Side-chain swaps in an antibody Fv designed against Spx

The target was the arsenate reductase/regulatory protein Spx from Chloroflexota, possibly a single domain of it.

Target sequence: MSQDELLALLAGRSPREAFSFKSPSVKKLELDPDALTDDQMLELMVKEPRLLRRPVVVMGDNVLFGPNLKTLEAAIAG

Starting Fv, with heavy (H:) and light (L:) chains each numbered sequentially: VH: QVQLQQSDAELVKPGASVKISCKASGYLIYLFKLHWVKQKPEQGLEWIGYIYIGNGNTKYNEKFKGKATLTADKSSSTAYMQLNSLTSEDSAVYFCKMNLDSYWGQGTTLTVSS VL: DIVMTQSQKFMSTSLGNRVSVTCKASQNVGDDVAWFQQKPGQSPKTLIYSASSRASGVPDRFTGSGSGTDFTLTINNVQSEDLAEYFCQQTYSYPRTFGGGTKLEIK

Here is the predicted structure of the unmutated complex.
């Protein structure tokens, strides 16, 4: 996924909404997510895909990053 | 996917200073901490400190403050560790490493001999 | 500073056996423990991070377990290439600290 594609999916939202803070890659790479800028998070998610919350669900104009079942069911019902 | 290449072994006299280099290659290297680790035979591994090559920010093990100075040159992607006032206790292999996903540097052997 | 203790400095085993290397932290470090292998004349390499997650390319006969203060690296079906020294490290806080190491000999 390119950076432009990820920015389009974010549609103006912060990269922090797509970032996987619980990813094992955070500890493996010894990252400090609280110290990362939005641009750094974006670059990390592009270059290290396991830091992007998965799945990325596209439902019309609505894009969900790593939804749990409850969130996904609500989006489908709406 | 990060590679680290260290400078050659050094033989130096007590009281001198030495500067060991660690050249990093790979993507995202400026976002990672570059750590320095000392290994003496029979004494195991000691963490010296880290530096971010991207902005020069450091953190030191208190034990090594005044002994080690960490610097970096962003344009060459190279970290440096200067060791001052050398004694025989500084004779060791020194490693650089970035994170748990990368290989360690090959090590730089420092021998302090009178 | 957090002290990491590997109580066995030396261990000896035979090919095909199961061996466990232990590491004890002086305080609770959650799962923030890594294990490294250092073969003679080589740099250390990561085997395990976050107590139980295997690093890329590490055979599945290496497993990590434990949390809090007591951690174990288990090597199943020991092979001749496992002749090495094994170190634990806490990644919970600074300064980073290592265990004293455990040298594994193969009879």
């Amino acid at each position: 996924m390119s950076q432009d594609e990820l920015l389009a999916l974010l549609a103006g939202r912060s990269p922090r909404e797509a970032f996987s803070f619980k990813s094992p890659s955070v500890k493996k790479l010894e990252l400090d997510p609280d110290a990362l800028t939005d641009d750094q998070m974006l670059e990390l998610m592009v270059k290290e895909p396991r830091l992007l919350r998965r799945p990325v669900v596209v439902m019309g104009d609505n894009v969900l990053f790593g939804p749990n079942l409850k969130t996904l069911e609500a989006a489908i019902a709406g | 996917q990060v590679q680290l290449q260290q400078s050659d072994a050094e033989l130096v006299k007590p009281g001198a200073s030495v500067k060991i280099s660690c050249k990093a290659s790979g993507y995202l290297i400026y976002l990672f901490k570059l750590h320095w680790v000392k290994q003496k035979p029979e004494q195991g591994l000691e963490w010296i400190g880290y530096i971010y090559i991207g902005n020069g920010n450091t953190k030191y093990n208190e034990k090594f403050k005044g002994k080690a100075t960490l610097t970096a040159d962003k344009s060459s992607s190279t970290a440096y560790m200067q060791l001052n006032s050398l004694t025989s206790e500084d004779s060791a292999v020194y490693f650089c490493k970035m994170n748990l996903d990368s290989y360690w540097g090959q090590g730089t052997t420092l021998t302090v001999s009178s | 500073d957090i002290v990491m203790t590997q109580s066995q400095k030396f261990m000896s085993t035979s090919l095909g056996n199961r061996v466990s290397v232990t590491c004890k932290a002086s305080q609770n470090v959650g799962d923030d423990v890594a294990w490294f292998q250092q073969k003679p004349g080589q740099s250390p390499k990561t085997l395990i991070y976050s107590a139980s997650s295997r690093a890329s390319g590490v055979p599945d006969r290496f497993t990590g377990s434990g949390s809090g203060t007591d951690f174990t690296l288990t090597i199943n079906n020991v092979q001749s290439e496992d002749l090495a020294e094994y170190f634990c490290q806490q990644t919970y806080s600074y300064p980073r600290t290592f265990g004293g190491g455990t040298k594994l000999e193969i009879k």

However plausible, all the structures and binding effects described here were computed rather than measured.

1. The first variant was H:L31V/H:L100I. H:L31, in CDR-H1, rested against target Q40 and L44, while H:L100, in CDR-H3, contacted target K28 and E30 and shared a backbone hydrogen bond with K28. The pair ranked far lower than the parent sequence. No reliable binding mode emerged, and the effects of the swaps could not be separated.

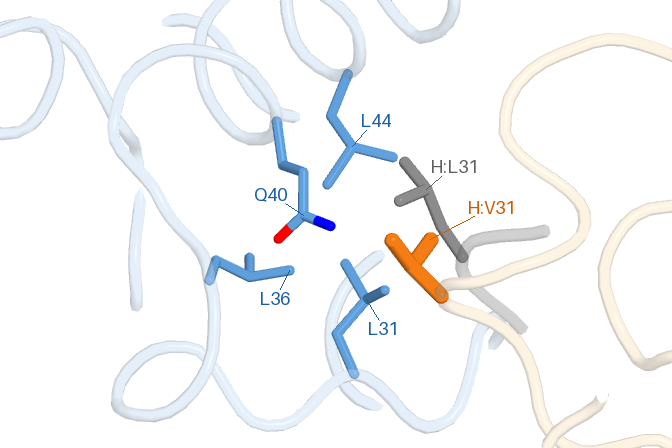
H:L31V beside target L31, L36, Q40 and L44, with the old side chain gray, the new one orange and target residues blue. The close-ups each come from a single predicted structure, whose polar contacts are dashed; the text follows the consensus of the predictions, so the two can differ.

2. H:Y27I replaced a CDR-H1 tyrosine that lay against target K47. This swap was predicted to weaken binding greatly. The complex could not be modelled with confidence, leaving no contacts to explain the drop.

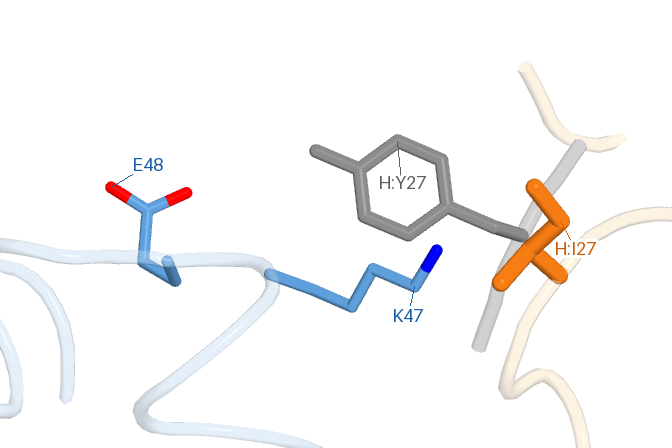
H:Y27I with target K47 and E48.

3. The framework residue changed by L:Y49E had leaned on target P24 and K28. The variant scored far below the parent sequence. Its placement was uncertain, but glutamate may be a poor substitute for a ring covering proline and the hydrocarbon stem of lysine.

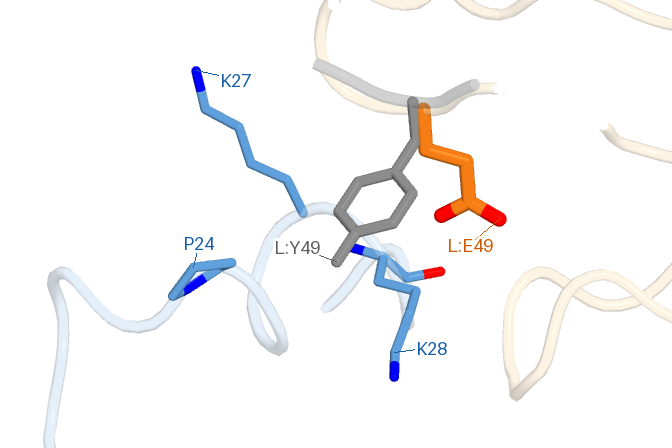
L:Y49E laid onto the parent pose, with target P24, K27 and K28.

4. L:S50D/L:T91S altered a CDR-L2 serine that grazed target K27 and a CDR-L3 threonine with no lasting target contact. The result was expected to be a much weaker binder. No dependable pose was found, and the sparse original contacts did not reveal why.

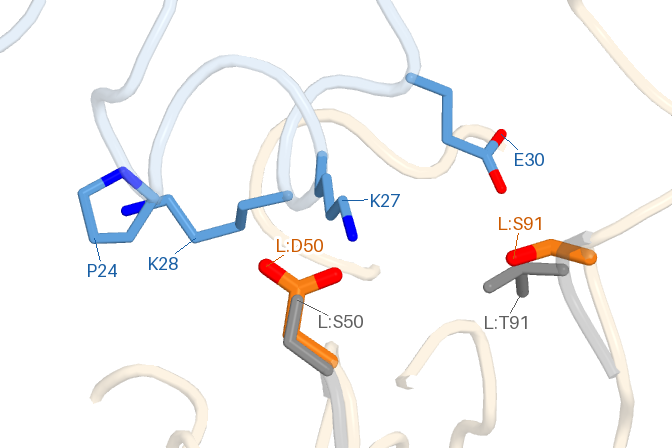
L:S50D/L:T91S laid onto the parent pose, with target P24, K27, K28 and E30.

5. H:Y27E put an acid in place of the tyrosine adjoining target K47. It ranked higher and became the parent sequence. The glutamate made no persistent target contact, so the ring was evidently dispensable. Longer-range attraction to the lysine, which isoleucine could not offer, may account for the gain.

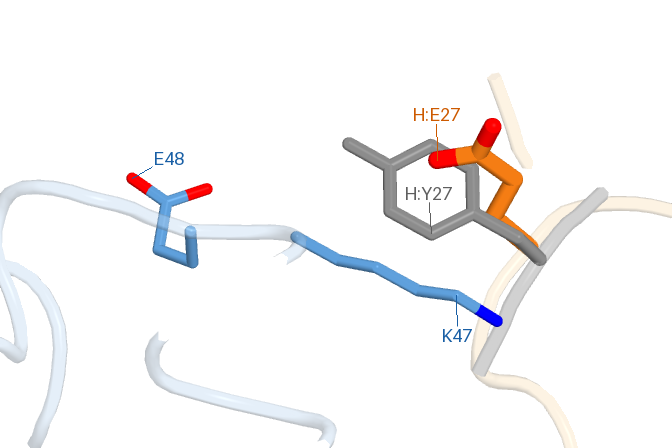
H:Y27E with target K47 and E48.

6. H:D101E lengthened the CDR-H3 acid lying against target K28. The variant scored about level with the parent sequence and was not kept. Glutamate retained the contact and added a salt bridge to K28, suggesting that either acid suited this lysine.

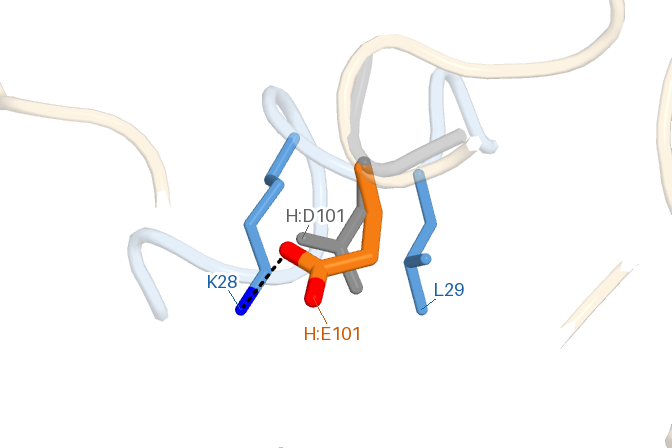
H:D101E with target K28 and L29.

7. In H:N99Y/L:D31W, aromatics replaced a CDR-H3 asparagine touching target L29 and a CDR-L1 aspartate salt-bridged to target K27. Together they were expected to hurt binding. The tyrosine still met L29 and H:F32 gained contact with target L44, but the tryptophan found no stable partner and H:K33 lost its hydrogen bond to the target E30 backbone. The lost polar interactions probably outweighed the added packing.

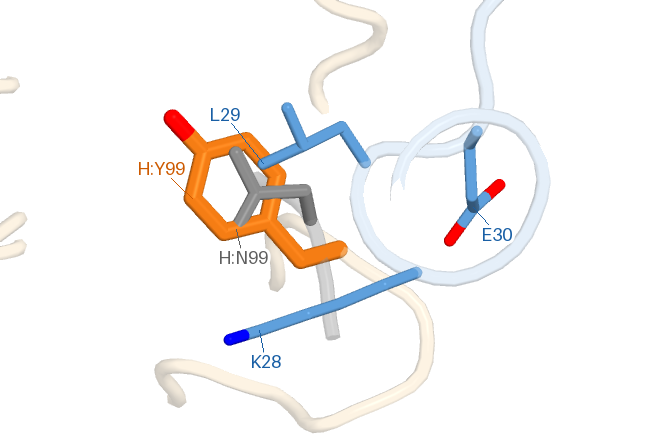
H:N99Y with target K28, L29 and E30.

8. H:Y50R changed a CDR-H2 tyrosine that only brushed target D32. It scored below the parent sequence. Despite its complementary charge, the arginine formed no lasting target contact, and the contacts left the decline unexplained.

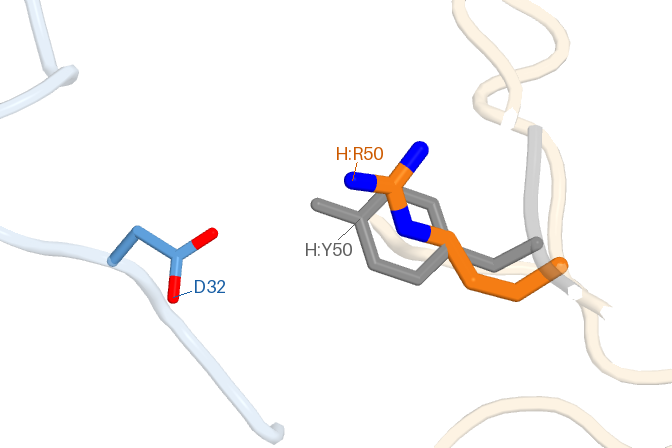
H:Y50R with target D32.

9. H:N99I/L:S50W placed hydrophobic side chains at the asparagine next to target L29 and the serine at the edge of target K27. A large weakening of binding was predicted. Isoleucine stayed on L29 and tryptophan spread across target P24, K27 and K28, but the Fv shifted. H:K33 lost its bonds to the target E30 backbone and D32, and H:Y52 its hydrogen bond to D32. The new side chains may have pushed the antibody out of register with this acidic loop.

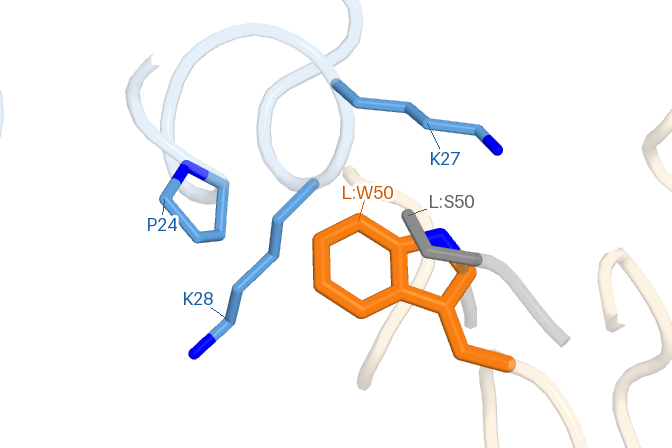
L:S50W with target P24, K27 and K28.

10. H:K33I/H:K97Y removed two lysines. H:K33, in CDR-H1, had hydrogen-bonded to the target E30 backbone and paired with D32, while H:K97, in CDR-H3, had paired with E30. The variant ranked far lower. Isoleucine merely skimmed the loop, and tyrosine made no consistent contact. H:Y30 and H:L31 gained interactions with target E43, while H:L28, H:Y52 and H:N99 lost theirs with E43, D32 and L29, respectively. Depriving the loop's acids of positive partners was the likely cost.

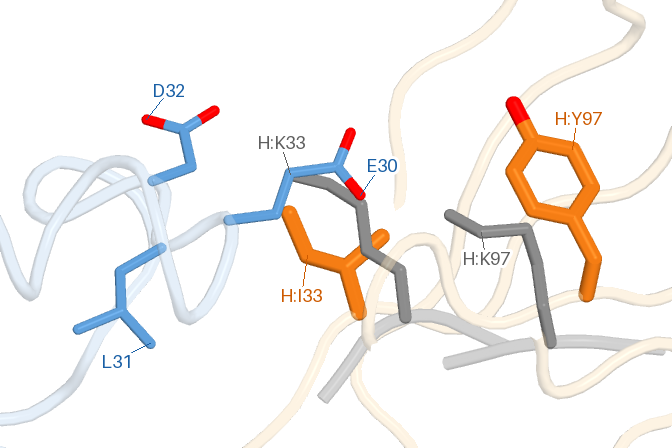
H:K33I/H:K97Y with target E30, L31 and D32.

11. H:M98N/L:S50E changed a CDR-H3 methionine and the CDR-L2 serine, in marginal contact with target E30 and K27, respectively. The combination was expected to hurt badly. It yielded no trustworthy pose. Every variant enlarging L:S50 had fared poorly, hinting at limited room, although each carried another swap.

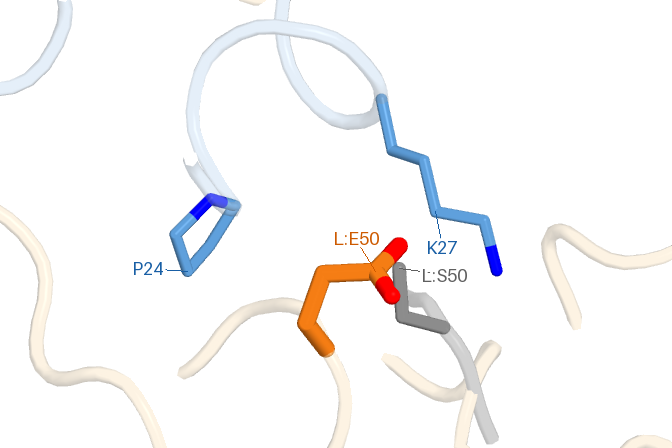
L:S50E with target P24 and K27.

12. H:N99R/H:D101Y altered the CDR-H3 residues resting on target L29 and K28. This variant scored far below the parent sequence. Its binding mode was unresolved, but adding a positive charge and removing an acid near target K28 could have been electrostatically unfavorable.

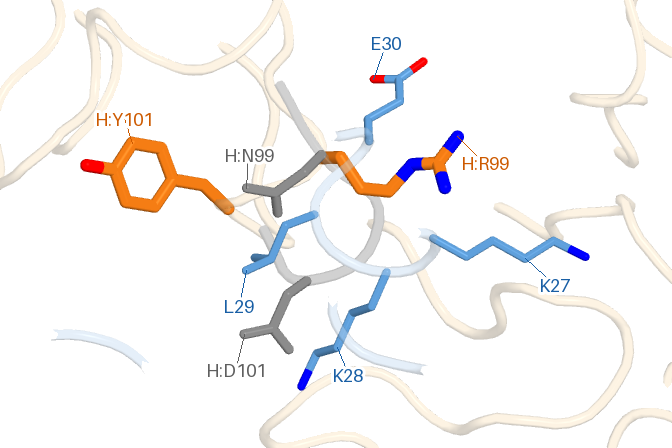
H:N99R/H:D101Y with target K27, K28, L29 and E30.

13. H:L31I/H:Y52F reshaped the leucine against target Q40 and L44 and removed the hydroxyl of a CDR-H2 tyrosine hydrogen-bonded to target D32. The pair was predicted to strengthen binding and was carried into the parent sequence. Isoleucine reached target E43 as well as Q40 and L44, H:E27 settled against target K47, and phenylalanine made no sustained contact. A closer fit of CDR-H1 to the helix may have helped, though neither swap was tested alone.

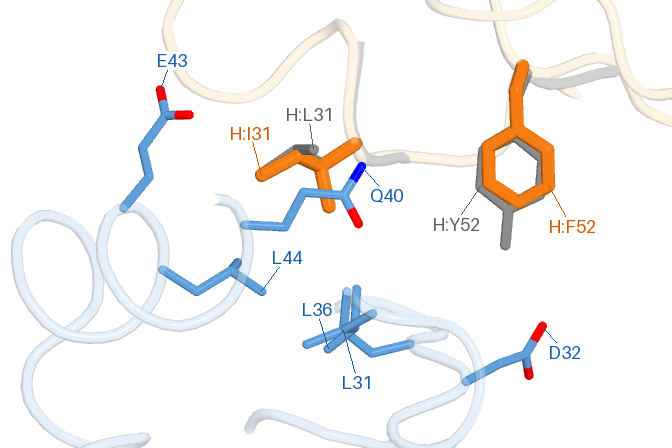
H:L31I/H:Y52F with target L31, D32, L36, Q40, E43 and L44.

14. H:I31V shortened the side chain touching target Q40, E43 and L44. Predicted binding was essentially unchanged, and isoleucine was retained. Valine held Q40 and L44 but not E43, so that extra contact appeared to matter little. This tolerance also pointed to H:L100I as the likelier liability in the first variant, albeit in a different background.

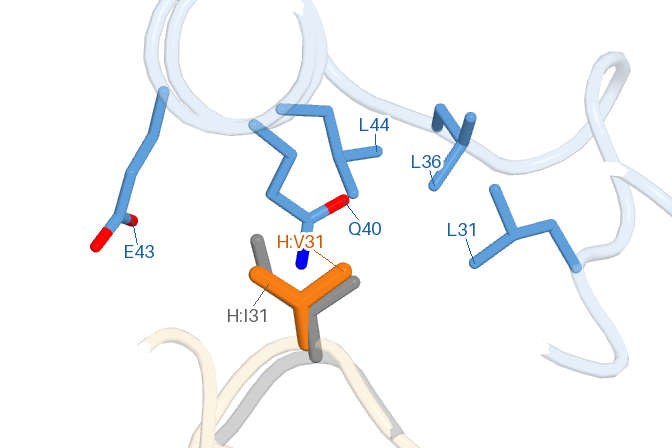
H:I31V with target L31, L36, Q40, E43 and L44.

15. H:I31L/H:N99I restored leucine at the position facing target Q40, E43 and L44 and replaced the asparagine beside target L29. The variant was expected to be a far weaker binder. Leucine kept only Q40 and L44, isoleucine still touched L29, and H:K97 lost its salt bridge to target E30. Since leucine had served in earlier parents, H:N99I was the stronger suspect, perhaps by disturbing CDR-H3.

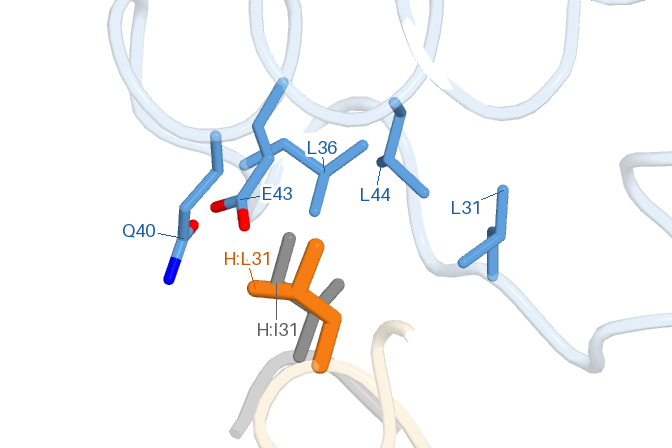
H:I31L with target L31, L36, Q40, E43 and L44.

The best design was variant 13, carrying H:Y27E/H:L31I/H:Y52F. It ranked far higher than the starting Fv, and its interface was modelled with confidence.

Final sequence: VH: QVQLQQSDAELVKPGASVKISCKASGELIYIFKLHWVKQKPEQGLEWIGYIFIGNGNTKYNEKFKGKATLTADKSSSTAYMQLNSLTSEDSAVYFCKMNLDSYWGQGTTLTVSS VL: DIVMTQSQKFMSTSLGNRVSVTCKASQNVGDDVAWFQQKPGQSPKTLIYSASSRASGVPDRFTGSGSGTDFTLTINNVQSEDLAEYFCQQTYSYPRTFGGGTKLEIK

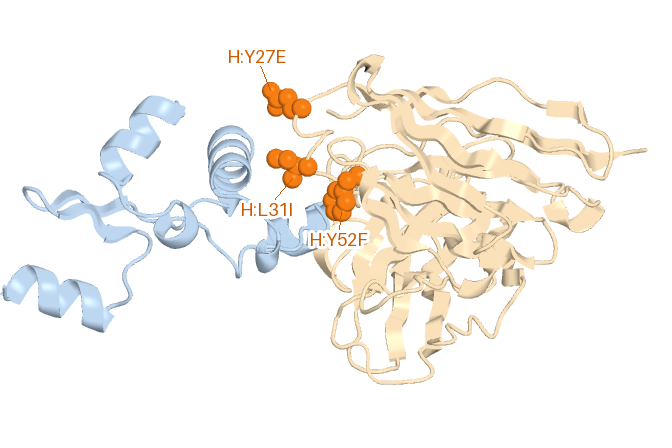
The final complex, with the target pale blue, the binder pale orange and side chains differing from the start as orange spheres.

Overall, the predictions favored matching charges across one stretch of the target. Its acidic loop residues E30 and D32 were met by H:K33, H:H35, H:K97 and L:R96, and its lysines K27 and K28 by the acids L:D31, L:D32 and H:D101, where glutamate also served. H:L100 and the ring of L:Y49 covered K28, and H:F32 covered target L29 and L31. Along the helix bearing Q40, E43, L44 and K47, the favored partners were H:L28, isoleucine or valine at H:31, and glutamate at H:27.

The predictions argued against isoleucine at H:27, arginine at H:50, glutamate at L:49 and removal of the loop-facing lysines. They also suggested retaining H:N99, H:L100 and the small L:S50, though that evidence came only from paired swaps. Extra hydrophobic contact was not favored when it came at the expense of the bonds to target E30.